# Side-chain substitutions in a minibinder against a putative Se/S carrier protein

The target, a putative Se/S carrier protein-like domain-containing protein from the Terrabacteria group: MREKRPALVITFPTTAAAMGCETLCIERGLPGRTIPVPGEVAAGCGLAWKALPSDEELLRGELAAAGIPTEGYTVIDMWEVVR

The starting minibinder, 79 residues long: DLKTYRLIIDNGYFAAFELDENGNPVAAASGPVEVDDDAPTITVTVVFPDGRRYIFTVPHDPDDDDQEYIIIADDKDAQ

The predicted pose of the binder on its target:
Amino acid sequence: MREKRPALVITFPTTAAAMGCETLCIERGLPGRTIPVPGEVAAGCGLAWKALPSDEELLRGELAAAGIPTEGYTVIDMWEVVR
Amino acid sequence: DLKTYRLIIDNGYFAAFELDENGNPVAAASGPVEVDDDAPTITVTVVFPDGRRYIFTVPHDPDDDDQEYIIIADDKDAQ
Repeated sequence: MREKRPALVITFPTTAAAMGCETLCIERGLPGRTIPVPGEVAAGCGLAWKALPSDEELLRGELAAAGIPTEGYTVIDMWEVVR
Repeated sequence: DLKTYRLIIDNGYFAAFELDENGNPVAAASGPVEVDDDAPTITVTVVFPDGRRYIFTVPHDPDDDDQEYIIIADDKDAQ
């Protein structure tokens, strides 16, 4: 079953930044996962980090501290599988 | 050499990582993918920045919205 829910989408200017985000989140156990950028969101590369809107402050702080450049933080409604 | 890939398909696009032995990305690619809702599989052509080109075929279950796959492939299978 799918439900439409708000999601935080973080976009990056480069693929290297998106890969750095993935590495950092794995290392630090941070919430979220990589997705291909949704059509509603403008981005410099085709990879984005999807998380909960409540994760924004944590992720902003961690990405900034790690020196990972980000392009934008956007909350959009996305369909999610409830399984 | 066998390599591990993580493939994400969502809304007609894919994202893919080549992973090292710790699960960290060492290469990434993204692009469009055609998904036939009636087809039992999805075929994705992934081209990494170094020019390695893979054709991955993954299961497609229209009742299962799990969009993530782990693929093991030999780097000699790149085209």

The site spans helix residues M19 and E22 of the target, its strand residues R33 to P36 and L47, and nearby loops. Binder residues I8, D10, Y13 and A15 gather around target P36, while binder R6 and E68 form salt bridges with target E22 and R33, respectively.

Every structure and effect here comes from a computer model's assessment of the interface, and none is measured. Each design is compared with the parent sequence, the best so far. Residues are the binder's unless marked as the target's.

## E to W at position 68

What happens when W replaces E68?

Prediction: The design ranks about the same. Packing against target R33 replaces the salt bridge to it, perhaps an even trade. The parent sequence stays.

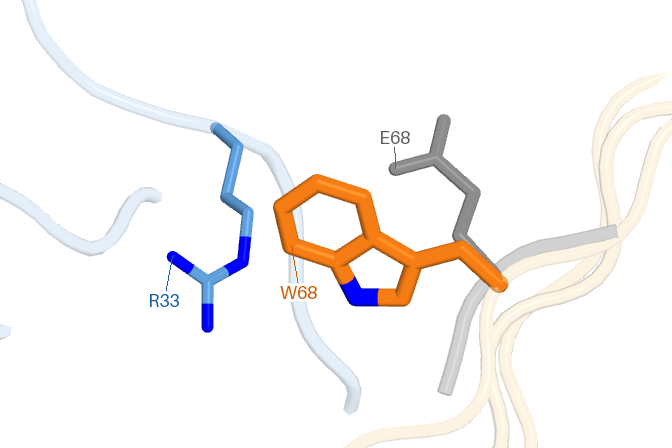
E to W at position 68 beside target R33, with the old side chain gray, the new one orange and target residues blue. The close-ups each come from a single predicted structure, whose polar contacts are dashed; the text goes by what most predictions agree on, which may be fewer bonds.

## P to E at position 25

How does E fare in place of loop residue P25?

Prediction: It ranks worse and is dropped. P25 rests against target M19 and E22. E25 keeps the first contact but brings its negative charge near target E22, a likely source of repulsion.

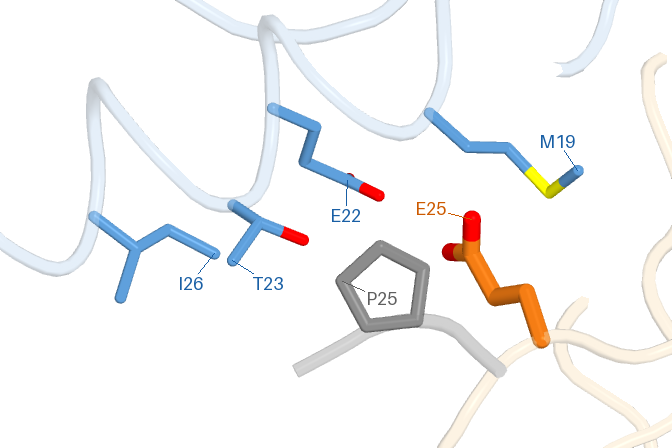
P to E at position 25, with target M19, E22, T23 and I26.

## A to F at position 15

What follows from changing A15 to F in the second strand?

Prediction: The design scores far below the parent sequence, so A15 stays. Its methyl group sits against target P36, where a ring may not fit. The variant cannot be placed reliably, leaving crowding an inference.

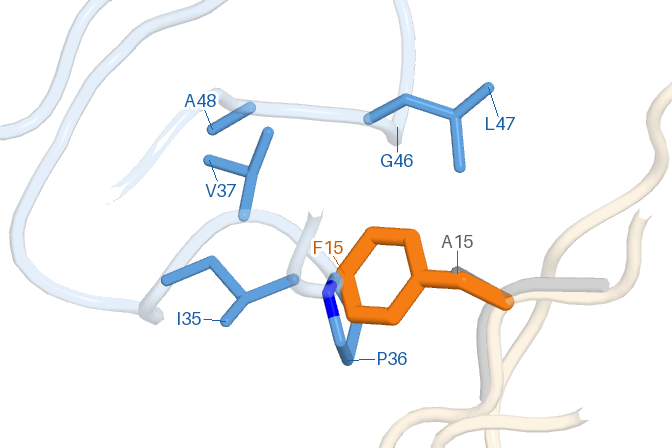
A to F at position 15, laid onto the earlier pose, with target I35, P36, V37 and L47.

## R to Y at position 6, Y to H at position 13

What if R6 becomes Y and Y13 becomes H?

Prediction: The ranking hardly moves, and neither is kept. Y6 only grazes target E22, losing the salt bridge, while H13 still lays a ring against target P36. That bridge appears dispensable in this combination.

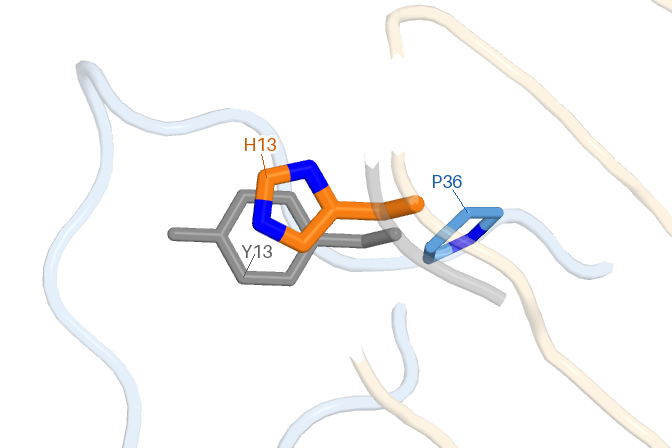
Y to H at position 13, with target P36.

## R to Y at position 6, P to H at position 25

How does Y6 do when paired with H25?

Prediction: This pair ranks far worse and is discarded. Both original residues contact target E22, and the variant has no dependable pose. Since Y6 is tolerated alongside H13, suspicion falls on H25 or the combination.

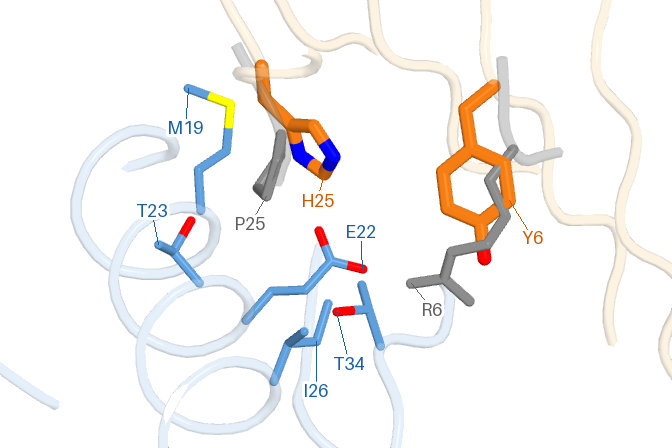
R to Y at position 6 and P to H at position 25, with target M19, E22 and T34.

## D to E at position 36

Does lengthening D36 to E matter?

Prediction: The design scores about level, and D36 stays. Neither acid holds a lasting target contact from this loop. Elsewhere, D65 leaves target V81 at no evident cost.

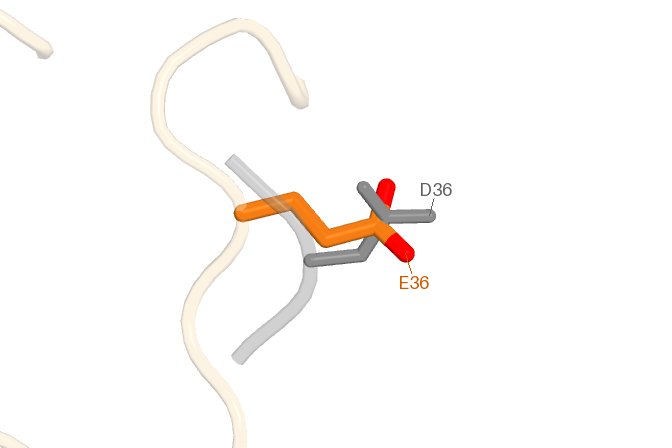
D to E at position 36, with no target residue near enough to draw.

## A to E at position 28, S to K at position 30

What do E28 and K30 do in the third strand?

Prediction: The rank is essentially unchanged, and neither carries forward. Position 28 swaps packing against target M19 for a hydrogen bond to target T15. K30 merely brushes target G46, where S30 packs, and Y13 gains a hydrogen bond to the target's G39 backbone. Gains and losses may cancel.

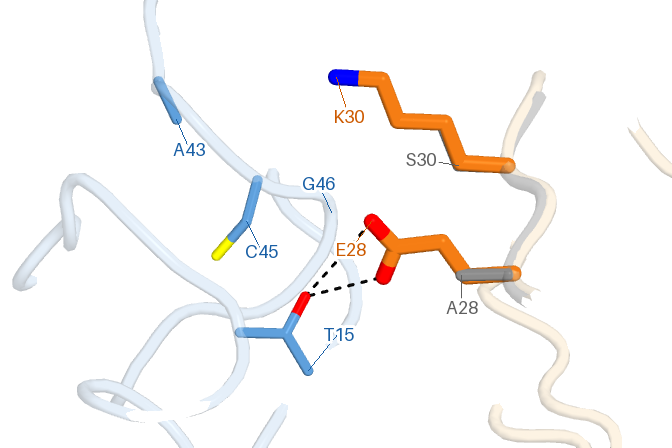
A to E at position 28 and S to K at position 30, with the old binder laid onto the new pose, near target T15 and G46.

## F to L at position 17

How does L compare with F17 in the second strand?

Prediction: L17 ranks better and enters the parent sequence. F17 touches target M19, E22, T34 and L47, whereas L17 meets only target T34. The contacts do not explain the gain, though a smaller side chain may fit more easily.

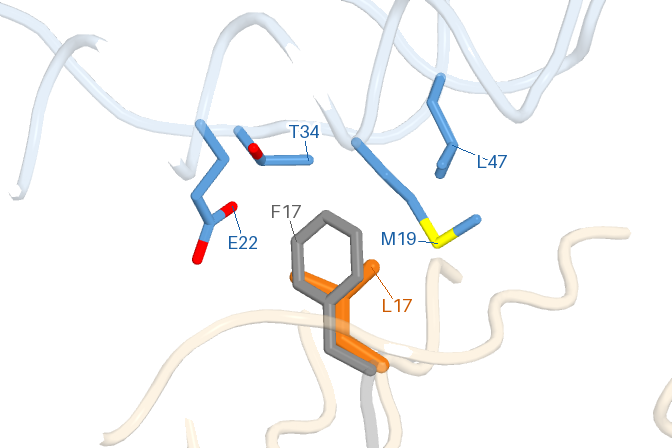
F to L at position 17, with target M19, E22, T34 and L47.

## L to F at position 17, N to A at position 24

What if F17 returns while N24 becomes A?

Prediction: The design scores below the parent sequence and is set aside. F17 regains its contacts, position 24 stays at the fringe near target T23, and E68 loses its bridge to target R33. This fits a cost for F17, although A24 may contribute.

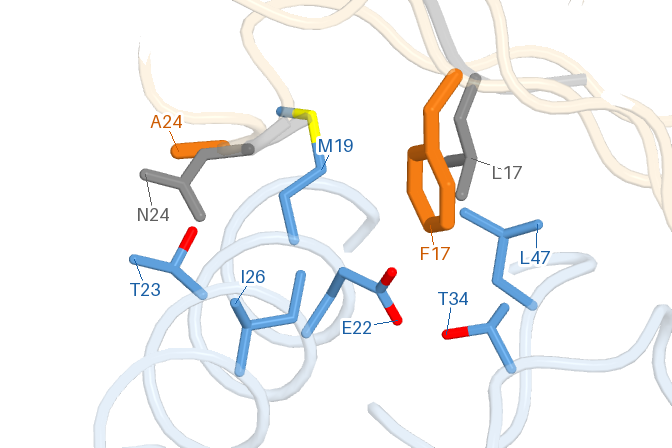
L to F at position 17 and N to A at position 24, with target M19, E22, T23, T34 and L47.

## F to Y at position 14

Does adding a hydroxyl to F14 change anything?

Prediction: The two rank about equally, so F14 remains. Either ring only skims target P36, which probably leaves the hydroxyl little to do.

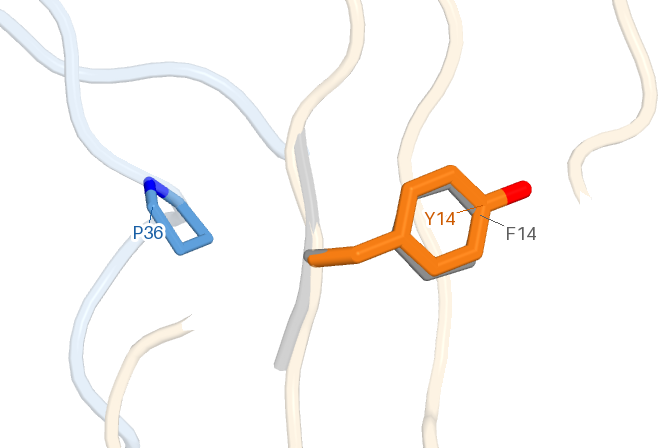
F to Y at position 14, with target P36.

## F to L at position 14, D to E at position 63

What comes of combining L14 with E63?

Prediction: The pair ranks worse, and neither is retained. Position 14 still grazes target P36, while position 63 keeps a faint contact with target R2 and loses one with target V81. Such marginal changes leave the decline unexplained.

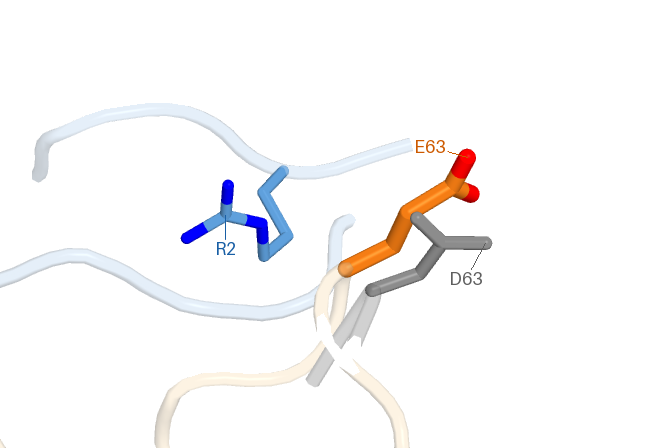
D to E at position 63, with target R2.

## L to S at position 17, V to I at position 26

How does the binder respond to S17 together with I26?

Prediction: It scores much as before, and the parent sequence stands. Position 17 gives up target T34, and position 26 loses its light touch on target M19. The pose shifts, bringing I8 against target T34 and D10 against target R33 and I35, which may offset the losses.

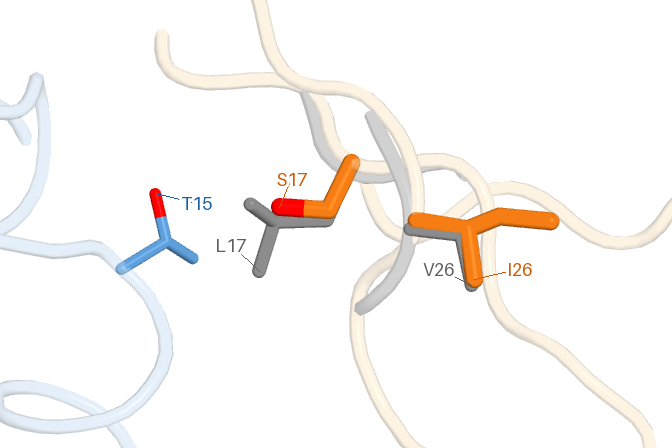
L to S at position 17 and V to I at position 26, with the old binder laid onto the new pose, near target T15.

## A to L at position 29

What is the effect of enlarging A29 to L?

Prediction: The ranking holds roughly steady, and A29 stays. A29 lightly touches target L47, but L29 finds no stable partner. The binder again moves toward target T34 and I35, shedding contacts with target M19 and E22 in an apparently even exchange.

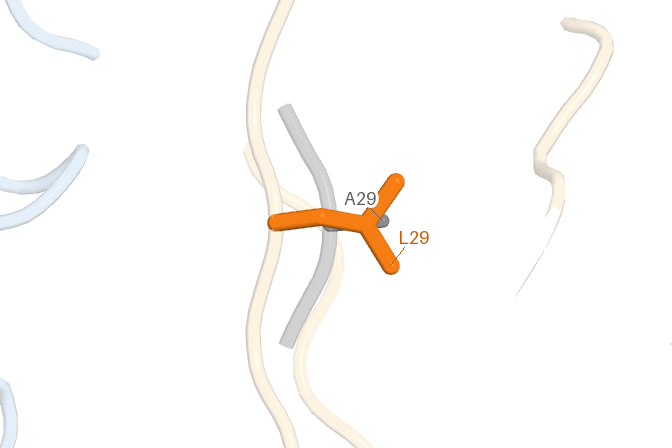
A to L at position 29, with the old binder laid onto the new pose and no target residue near enough to draw.

## D to R at position 66

What does reversing the charge of loop residue D66 do?

Prediction: The design ranks far better and becomes the parent sequence. D66 forms a salt bridge with target R33. R66 instead lies against that residue, despite their like charges, and hydrogen-bonds to the target's T34 backbone. Elsewhere I8, D10 and N11 gain packing against target T34, I35 and M78, respectively. Together these plausibly outweigh the lost contacts, including the E68 bridge to target R33.

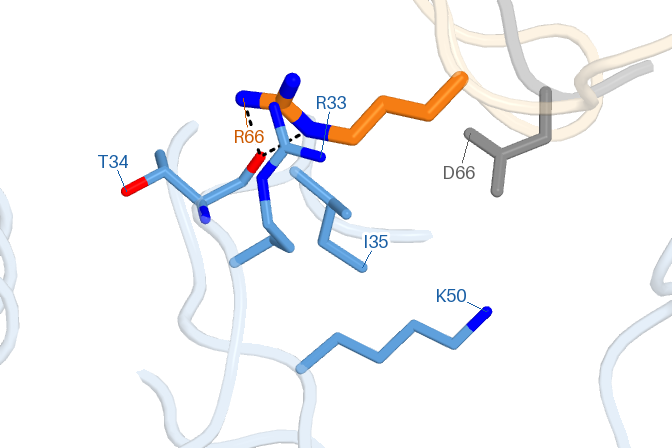
D to R at position 66, with target R33, T34, I35 and K50.

## L to F at position 17, alongside R66

How does F17 fare with R66 present?

Prediction: It scores far below the parent sequence, which keeps L17. Here L17 lies against target M19 and L47. F17 meets target T15 and L47 instead, and A15 loses its own contact with target L47. The ring may prevent the strand from settling closely.

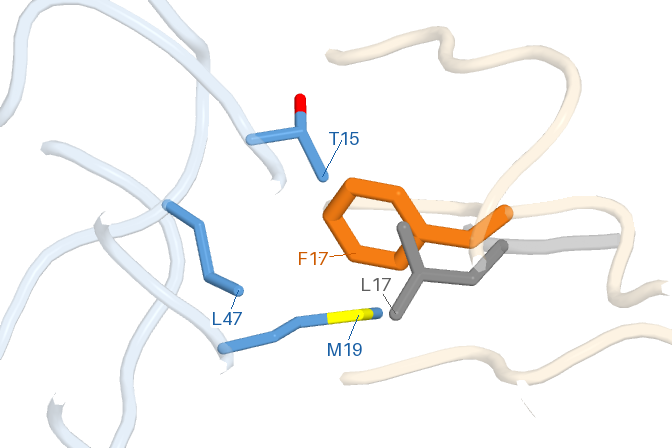
L to F at position 17, with target T15, M19 and L47.

## N to D at position 11

What happens when loop residue N11 becomes D?

Prediction: The substitution ranks worse, so N11 stays. N11 packs against target M78 and hydrogen-bonds to the target's W79 backbone, whereas D11 simply rests against target W79. Unlike an amide, a carboxylate cannot donate a hydrogen bond, which may explain the loss.

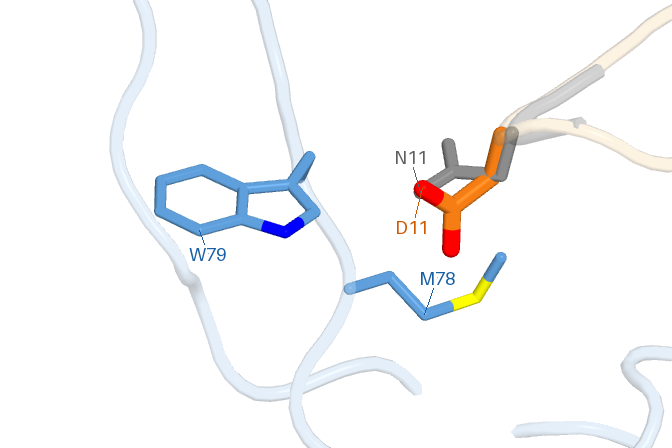
N to D at position 11, with target M78 and W79.

## D to A at position 10, A to L at position 28

What results from pairing A10 with L28?

Prediction: The design scores above the parent sequence, and both are kept. A10 retains contact with target I35 but releases target P36. While A28 only brushes target T15, L28 reaches target G46 and L47. Added nonpolar packing may outweigh the loss of S30 against target G46 and the D65 bridge to target R2, but neither substitution can be credited alone.

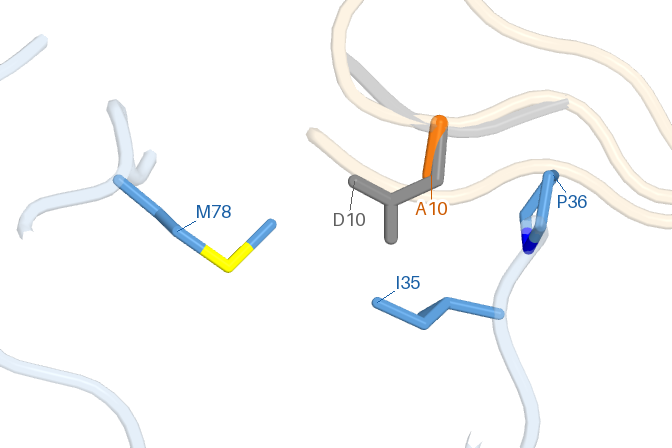
D to A at position 10, with target I35, P36 and M78.

## What this target wants from a binder

The best design overall: DLKTYRLIIANGYFAALELDENGNPVALASGPVEVDDDAPTITVTVVFPDGRRYIFTVPHDPDDDRQEYIIIADDKDAQ

It carries A10, L17, L28 and R66, ranks far better than the start, and has a confidently predicted interface.

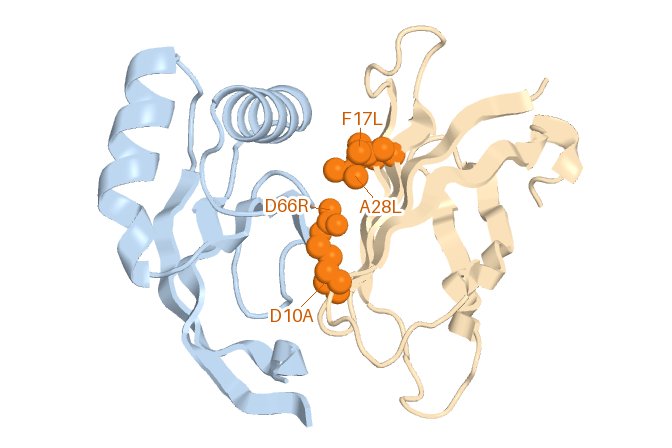
The final complex, with the target pale blue, the binder pale orange and side chains that differ from the start as orange spheres.

The predictions favor a largely nonpolar sheet face. I8, A10, Y13 and a small A15 cover target T34 to P36, while L17, P25 and L28 cover the patch formed by target T15, M19, G46 and L47. In the loops, they favor side chains able to hydrogen-bond to the target backbone: an amide at position 11 for target W79, and arginine at position 66 for target T34. R6 bridges to target E22, though individual salt bridges appear replaceable.

The predictions disfavor F at positions 15 and 17, acids at positions 11 and 25, and the pairs Y6 with H25 and L14 with E63. Overall, they suggest that fit and backbone hydrogen bonds matter more here than bulk or simple charge matching.